The target is a transposase IS200-like domain-containing protein from the Bacteroidota/Chlorobiota group.

Target sequence: MPHSYNKIWIHAIWATKARIPLVHQNIEQNVYQFISNQLREQGCPVRIINGMPDHIHCLFLLNPQKSIAEVIKQIKGSSSHFINQNNLIPEKFAWQTGYAAYSVSESGIEKVFQYIKCQKMHHRKKSFQEEYDAFIKLYGLNEH

Starting minibinder sequence: QSAARVRFYFDSDVLVIEVVLPSGFSIYLGFGEDDGGEEAEEMAAPFFQALAERYGFSEEELEEKFRKMFRERFENQ

All structures and binding effects described here were predicted by computation, and none was measured.

## Round 1: Positions 35 and 43

D35Q/M43W changed a binder loop residue that rested on the target's T97 and a helix residue that lay against its G98 and Y99. Predicted binding was essentially unchanged, so the starting design remained the baseline. The tryptophan reached the target's Q96, F128 and Y132, but the glutamine only grazed the surface, and the binder's F25 lost some packing. Gains and losses may have cancelled.

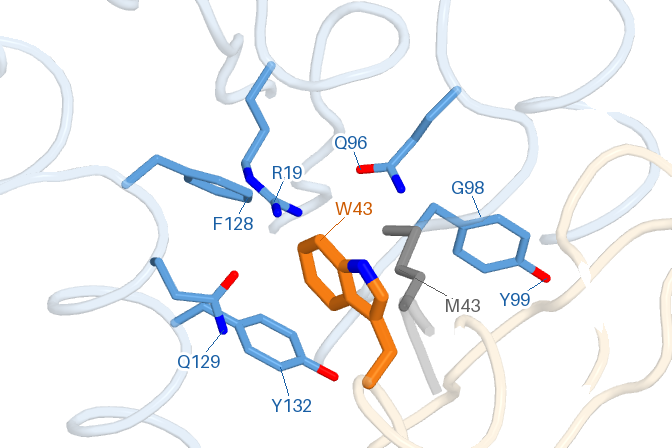
M43W near the target's Q96, F128 and Y132, with the old side chain gray, the new one orange and target residues blue. These views use one predicted model apiece and draw its polar contacts as dashes; the discussion ignores those that don't recur across predictions.

## Round 2: Positions 25 and 47

F25H/F47D replaced two phenylalanines. F25, on the binder's third strand, touched the target's Y102, S103 and Y139, while helical F47 met its Y132 and I136. Predicted binding was much weaker. The histidine hydrogen-bonded to the backbone of the target's S103, but the aspartate found no lasting partner and the binder shifted. A charge probably suited the greasy patch around I136 poorly.

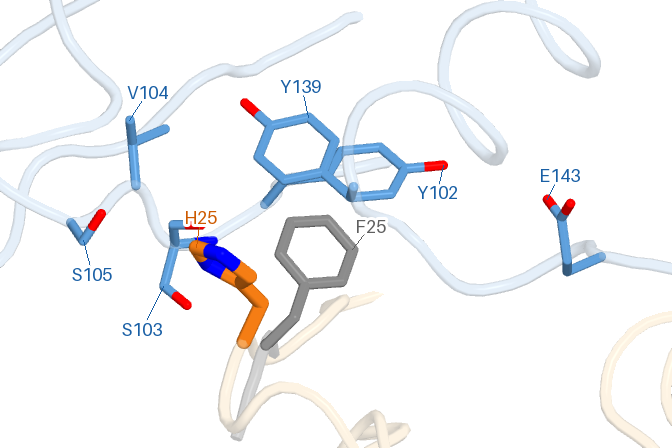
F25H beside the target's Y102, S103, S105 and Y139.

## Round 3: Positions 25 and 43

F25G/M43F removed the ring lying on the target's Y102, S103 and Y139 and replaced the methionine against its G98 and Y99. This pair was predicted to improve binding and became the baseline.

G25 made little contact, but F43 kept the methionine's partners and added the target's F128 and Y132, with a backbone hydrogen bond to the latter. The binder's L21 and Y55 also engaged the target's G140. A phenyl ring plausibly fitted the aromatic cluster well, though the glycine may also have let the binder settle.

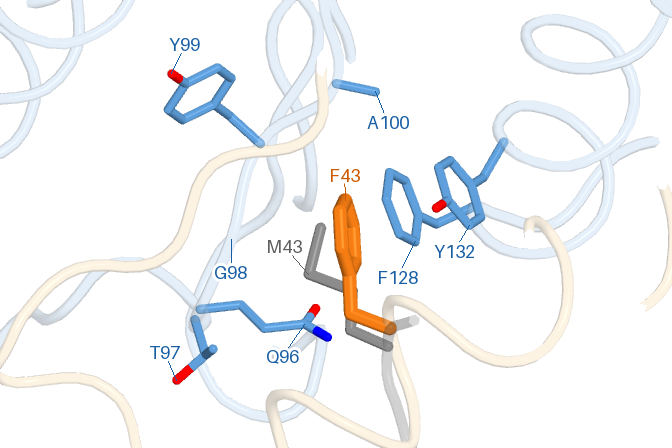
M43F among the target's G98, Y99, F128 and Y132.

## Round 4: Positions 11 and 43

D11T/F43L altered the new ring and a first-strand aspartate, which hydrogen-bonded to the target's S67 and touched its A69. The result was far inferior by the score. Threonine lost the hydrogen bond, and leucine kept the backbone bond to the target's Y132 without the surrounding packing. Either loss could explain the drop.

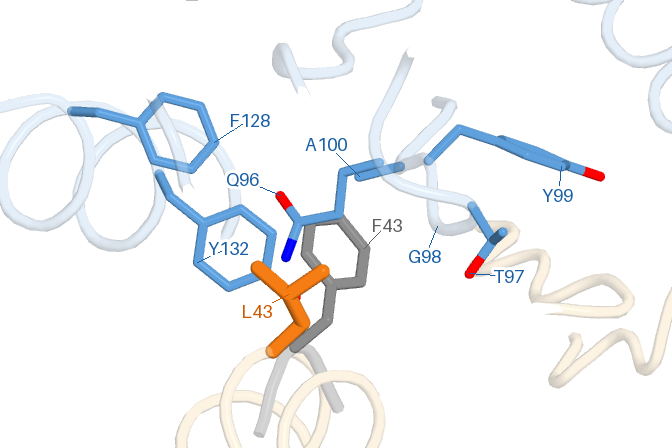
F43L near the target's G98, Y99, F128 and Y132.

## Round 5: Positions 12, 26, 27 and 32

S12H/S26R/I27L/G32Q covered two loops and the third strand. S12 and S26 made backbone hydrogen bonds to the target's K73 and S103, respectively. I27 lay on the target's Y102 and Y139, and G32 had no stable contact. Predicted binding was stronger, and all four swaps entered the baseline.

H12 added packing on the target's E70, while Q32 leaned on its K73 and made a backbone hydrogen bond to its T97. R26 preserved the strand pairing, and L27 retained only the target's Y102. The added loop contacts offer a likely explanation, but no swap was tested alone.

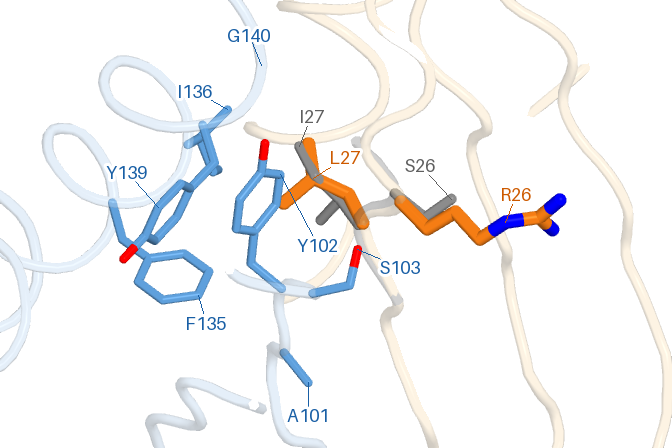
I27L/S26R beside the target's A101, Y102, S103 and Y139.

## Round 6: Positions 36 and 50

G36P/A50E replaced a loop glycine with no regular partner and a helix alanine touching the target's L141. The design was level with the baseline by the score and was not kept. Proline brushed the target's T97, glutamate packed against its I136, and the binder's R54 lost its hydrogen bond to the target's L141. This edge of the interface seemed to tolerate some rearrangement.

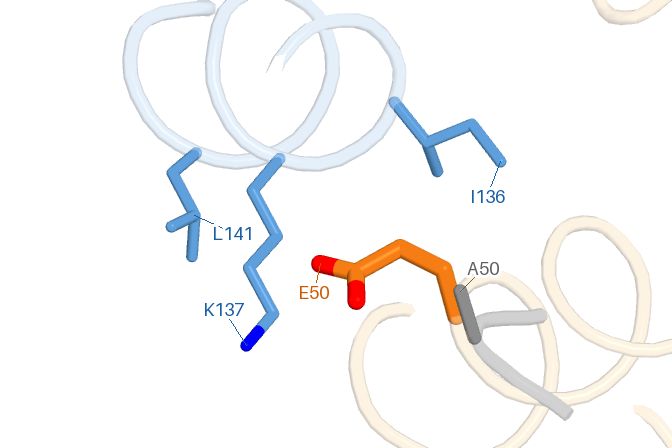
A50E near the target's I136, K137 and L141.

## Round 7: Positions 32, 33, 43 and 54

In Q32R/E33K/F43M/R54K, the outgoing Q32 contacted the target's K73 and T97, while its loop neighbor E33 had no partner. F43 sat in the aromatic cluster, and helical R54 touched and hydrogen-bonded to the target's L141. Together the swaps were predicted to impair binding.

K54 preserved the arginine's contacts and K33 stayed free. However, R32 put a positive charge beside the target's K73, and M43 lost its hold on the target's Q96 and F128. Repulsion and reduced packing probably both contributed.

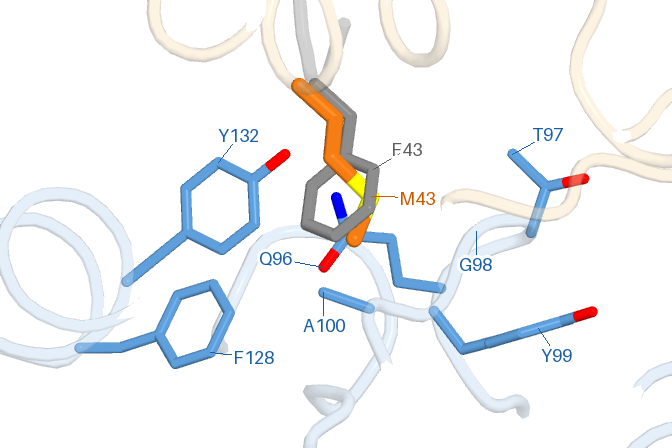
F43M near the target's Q96, Y99, F128 and Y132.

## Round 8: Positions 35, 43, 47 and 55

D35E/F43L/F47K/Y55L changed an aspartate that now formed a salt bridge with the target's K17, plus three helix aromatics. F43 occupied the cluster, F47 touched the target's I136, and Y55 met its G140 and L141. Predicted binding came out weaker.

E35 lost the salt bridge, L43 packed only on the target's Q96 and T97, K47 moved to its Y132, and L55 hardly reached its L141. The helix likely covered the hydrophobic surface less well without its rings.

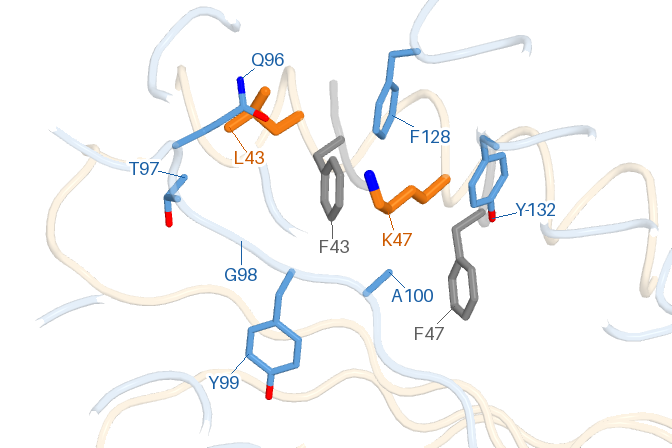
F43L/F47K near the target's Q96, T97, F128 and Y132.

## Round 9: Positions 21 and 54

L21Y/R54T replaced a second-strand leucine on the target's G140 and the arginine bonded to the backbone of its L141. Predicted binding held about steady, and the baseline stayed. The tyrosine kept G140 and added the target's Y102, while the threonine touched its H144. The arginine's hydrogen bond thus looked dispensable, unless the tyrosine compensated for it.

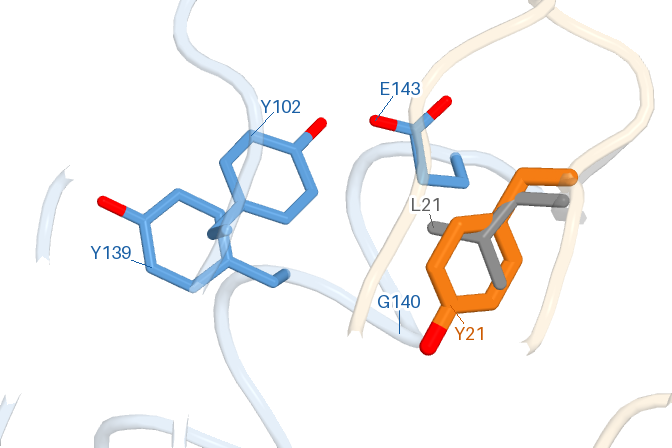
L21Y near the target's Y102, Y139 and G140.

## Round 10: Positions 14, 29, 31 and 54

V14T/L29F/F31Y/R54A changed the helix arginine on the target's L141 and three strand residues. V14 touched the target's A69 and K73, L29 its A100, and F31 its G98. The combination was predicted to impair binding severely.

T14 retained only A69, F29 moved to the target's Y99, Y31 moved to its T97, and A54 was nearly out of reach. Larger side chains at 29 and 31 may have disturbed the fit along the paired strands, although the other swaps could share the blame.

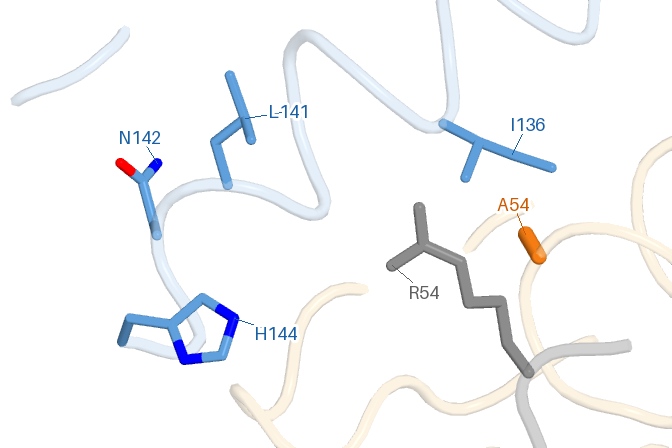
R54A near the target's I136, L141 and H144.

## Round 11: Positions 21, 30, 40 and 43

L21D/G30L/A40I/F43H replaced the leucine on the target's G140, a glycine paired backbone to backbone with its Y99, a helix alanine skimming its T97, and the ring in the aromatic cluster. By the score, this variant was greatly inferior.

It nevertheless made new contacts with the target: D21 hydrogen-bonded to Y102, L30 packed on I68 and Y99, I40 met T97, and H43 bonded to the backbone of T97 and G98. But H43 lost the target's Y99 and Y132. The new polar bonds perhaps failed to repay the lost hydrophobic packing.

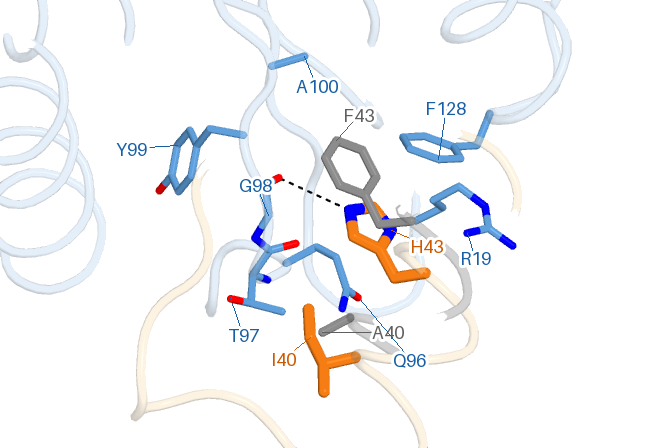
F43H/A40I near the target's Q96, T97, G98 and F128.

## Round 12: Positions 29 and 31

L29F/F31L exchanged the third-strand residues resting on the target's A100 and G98. Predicted binding became far weaker. Neither replacement did more than graze the target, even though the binder's composition was the same. Shape apparently mattered: a flat ring can lie over a glycine, whereas the site beside the alanine may have suited leucine better.

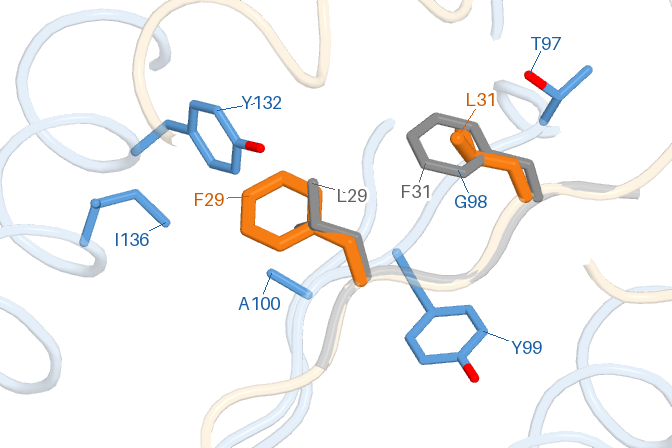
L29F/F31L along the target's G98, Y99 and A100.

## Round 13: Positions 31 and 39

F31K/E39K replaced the ring over the target's G98 and a helix glutamate that touched its T97 and formed a salt bridge with its K17. These swaps were predicted to impair binding sharply. K31 made only glancing contact and K39 made none that lasted. Losing the flat surface while reversing a charge near the target's lysine was probably costly.

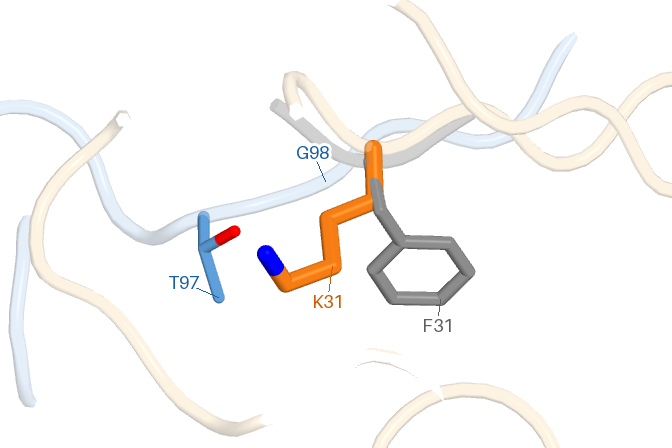
F31K beside the target's T97 and G98.

## Round 14: Positions 29, 32, 39 and 54

L29K/Q32S/E39D/R54E altered the leucine on the target's A100, the glutamine at its K73 and T97, the glutamate paired with its K17, and the arginine at its L141. Predicted binding was much weaker than the baseline's.

K29 turned to the target's Y132, which lost contacts with the binder's F43 and P46. S32 kept only the backbone bond, E54 moved to the target's K137, and D39 lost the salt bridge. The lysine may have disrupted the packing around Y132, and aspartate was perhaps too short to reach K17.

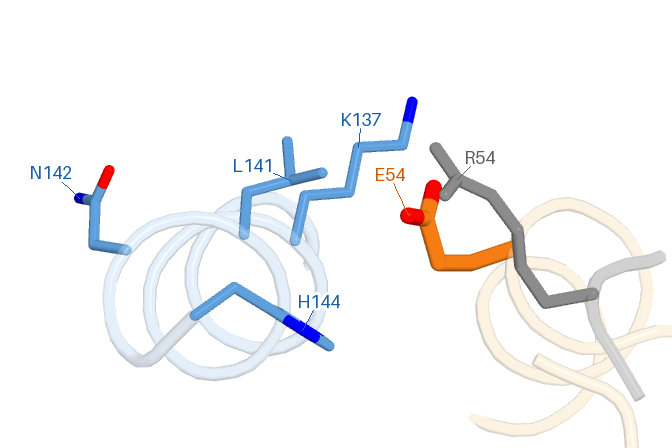
R54E near the target's K137, L141 and H144.

## Round 15: Positions 40 and 55

A40E/Y55A changed the alanine skimming the target's T97 and the tyrosine that lay on its L141 and hydrogen-bonded to the backbone of its G140. The pair was inferior by the score. E40 found no partner, A55 scarcely touched L141, and the binder's E39 lost its salt bridge to the target's K17. As in round 8, removing the tyrosine likely loosened this end of the helix.

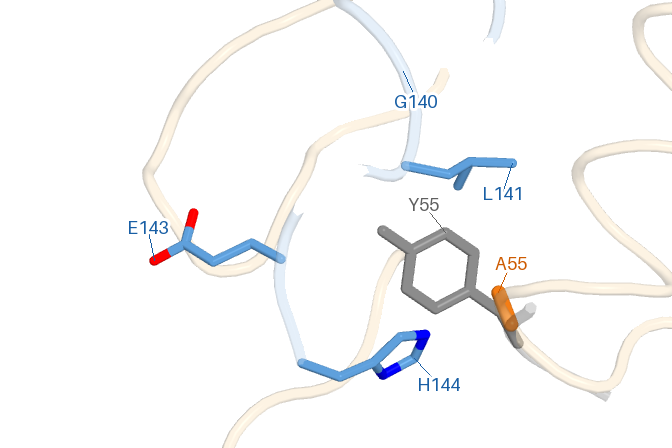
Y55A beside the target's G140 and L141.

## Round 16: Positions 16 and 43

V16F/F43M replaced a second-strand valine in faint contact with the target's A69, along with the ring in the aromatic cluster. A large impairment of binding was predicted. F16 gained packing on the target's I68, A69 and Y99, while M43 again lost its Q96 and F128. The contacts alone did not explain why the drop exceeded round 7's, though F16 may have crowded the interface.

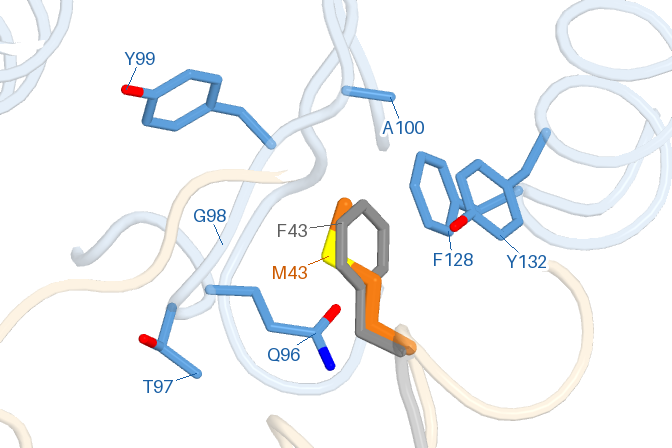
F43M beside the target's Q96, G98, F128 and Y132.

## Round 17: Positions 12 and 47

H12R/F47L swapped the loop histidine at the target's E70 and K73 and the helix ring on its I136. Predicted binding barely moved, and neither swap was kept. R12 formed a salt bridge with E70, the binder's D13 formed one with K73, and L47 maintained the I136 contact. Exposed salt bridges often add little, and leucine apparently sufficed at 47.

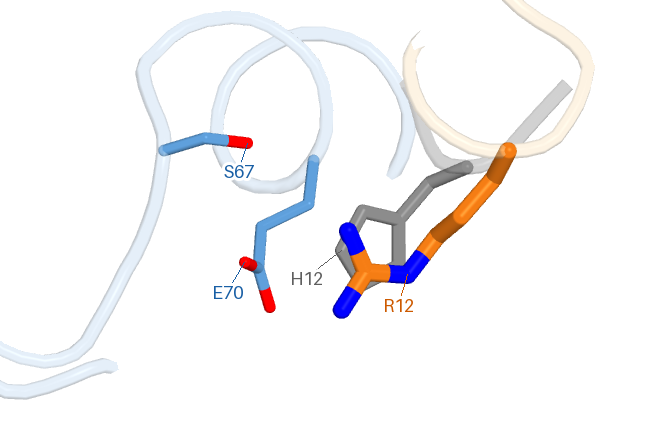
H12R near the target's S67 and E70.

## The final design

The best design was the baseline from round 5, carrying S12H/F25G/S26R/I27L/G32Q/M43F. Its predicted binding was far stronger than the starting design's, and its interface was modelled with confidence.

Final sequence: QSAARVRFYFDHDVLVIEVVLPSGGRLYLGFQEDDGGEEAEEFAAPFFQALAERYGFSEEELEEKFRKMFRERFENQ

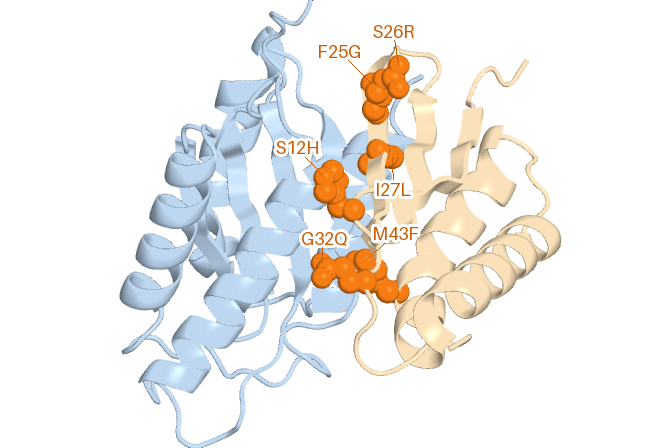
The final complex, with the target pale blue, the binder pale orange and side chains that differ from the start shown as orange spheres.

## What this target wants

Because swaps always came in groups, preferences at single positions remain inferences. The predictions favored a binder strand whose positions 26, 28 and 30 pair with the backbone of the target's S103, A101 and Y99. Along it, they favored leucine at 29 against the target's A100 and phenylalanine at 31 over its G98. Every variant changing either was far inferior by the score.

On the binder's helix, the predictions favored phenylalanine at 43 against the target's Y99, F128 and Y132. Position 47 suited a hydrophobic residue, phenylalanine or leucine, against the target's I136, and 55 suited tyrosine at its G140 and L141.

Around that core, the favored arrangement had D11 bonded to the target's S67, D35 and E39 paired with its K17, and neutral Q32 beside its K73. Binder positions 12, 21, 36, 50 and 54 each tolerated at least one alternative.

The predictions argued against charges at binder positions 29, 31 and 47, positive residues facing the target's K17 or K73, and extra bulk at 16 or 30. Above all, they favored keeping the well-fitted hydrophobic core, whose loss new polar contacts did not make up for.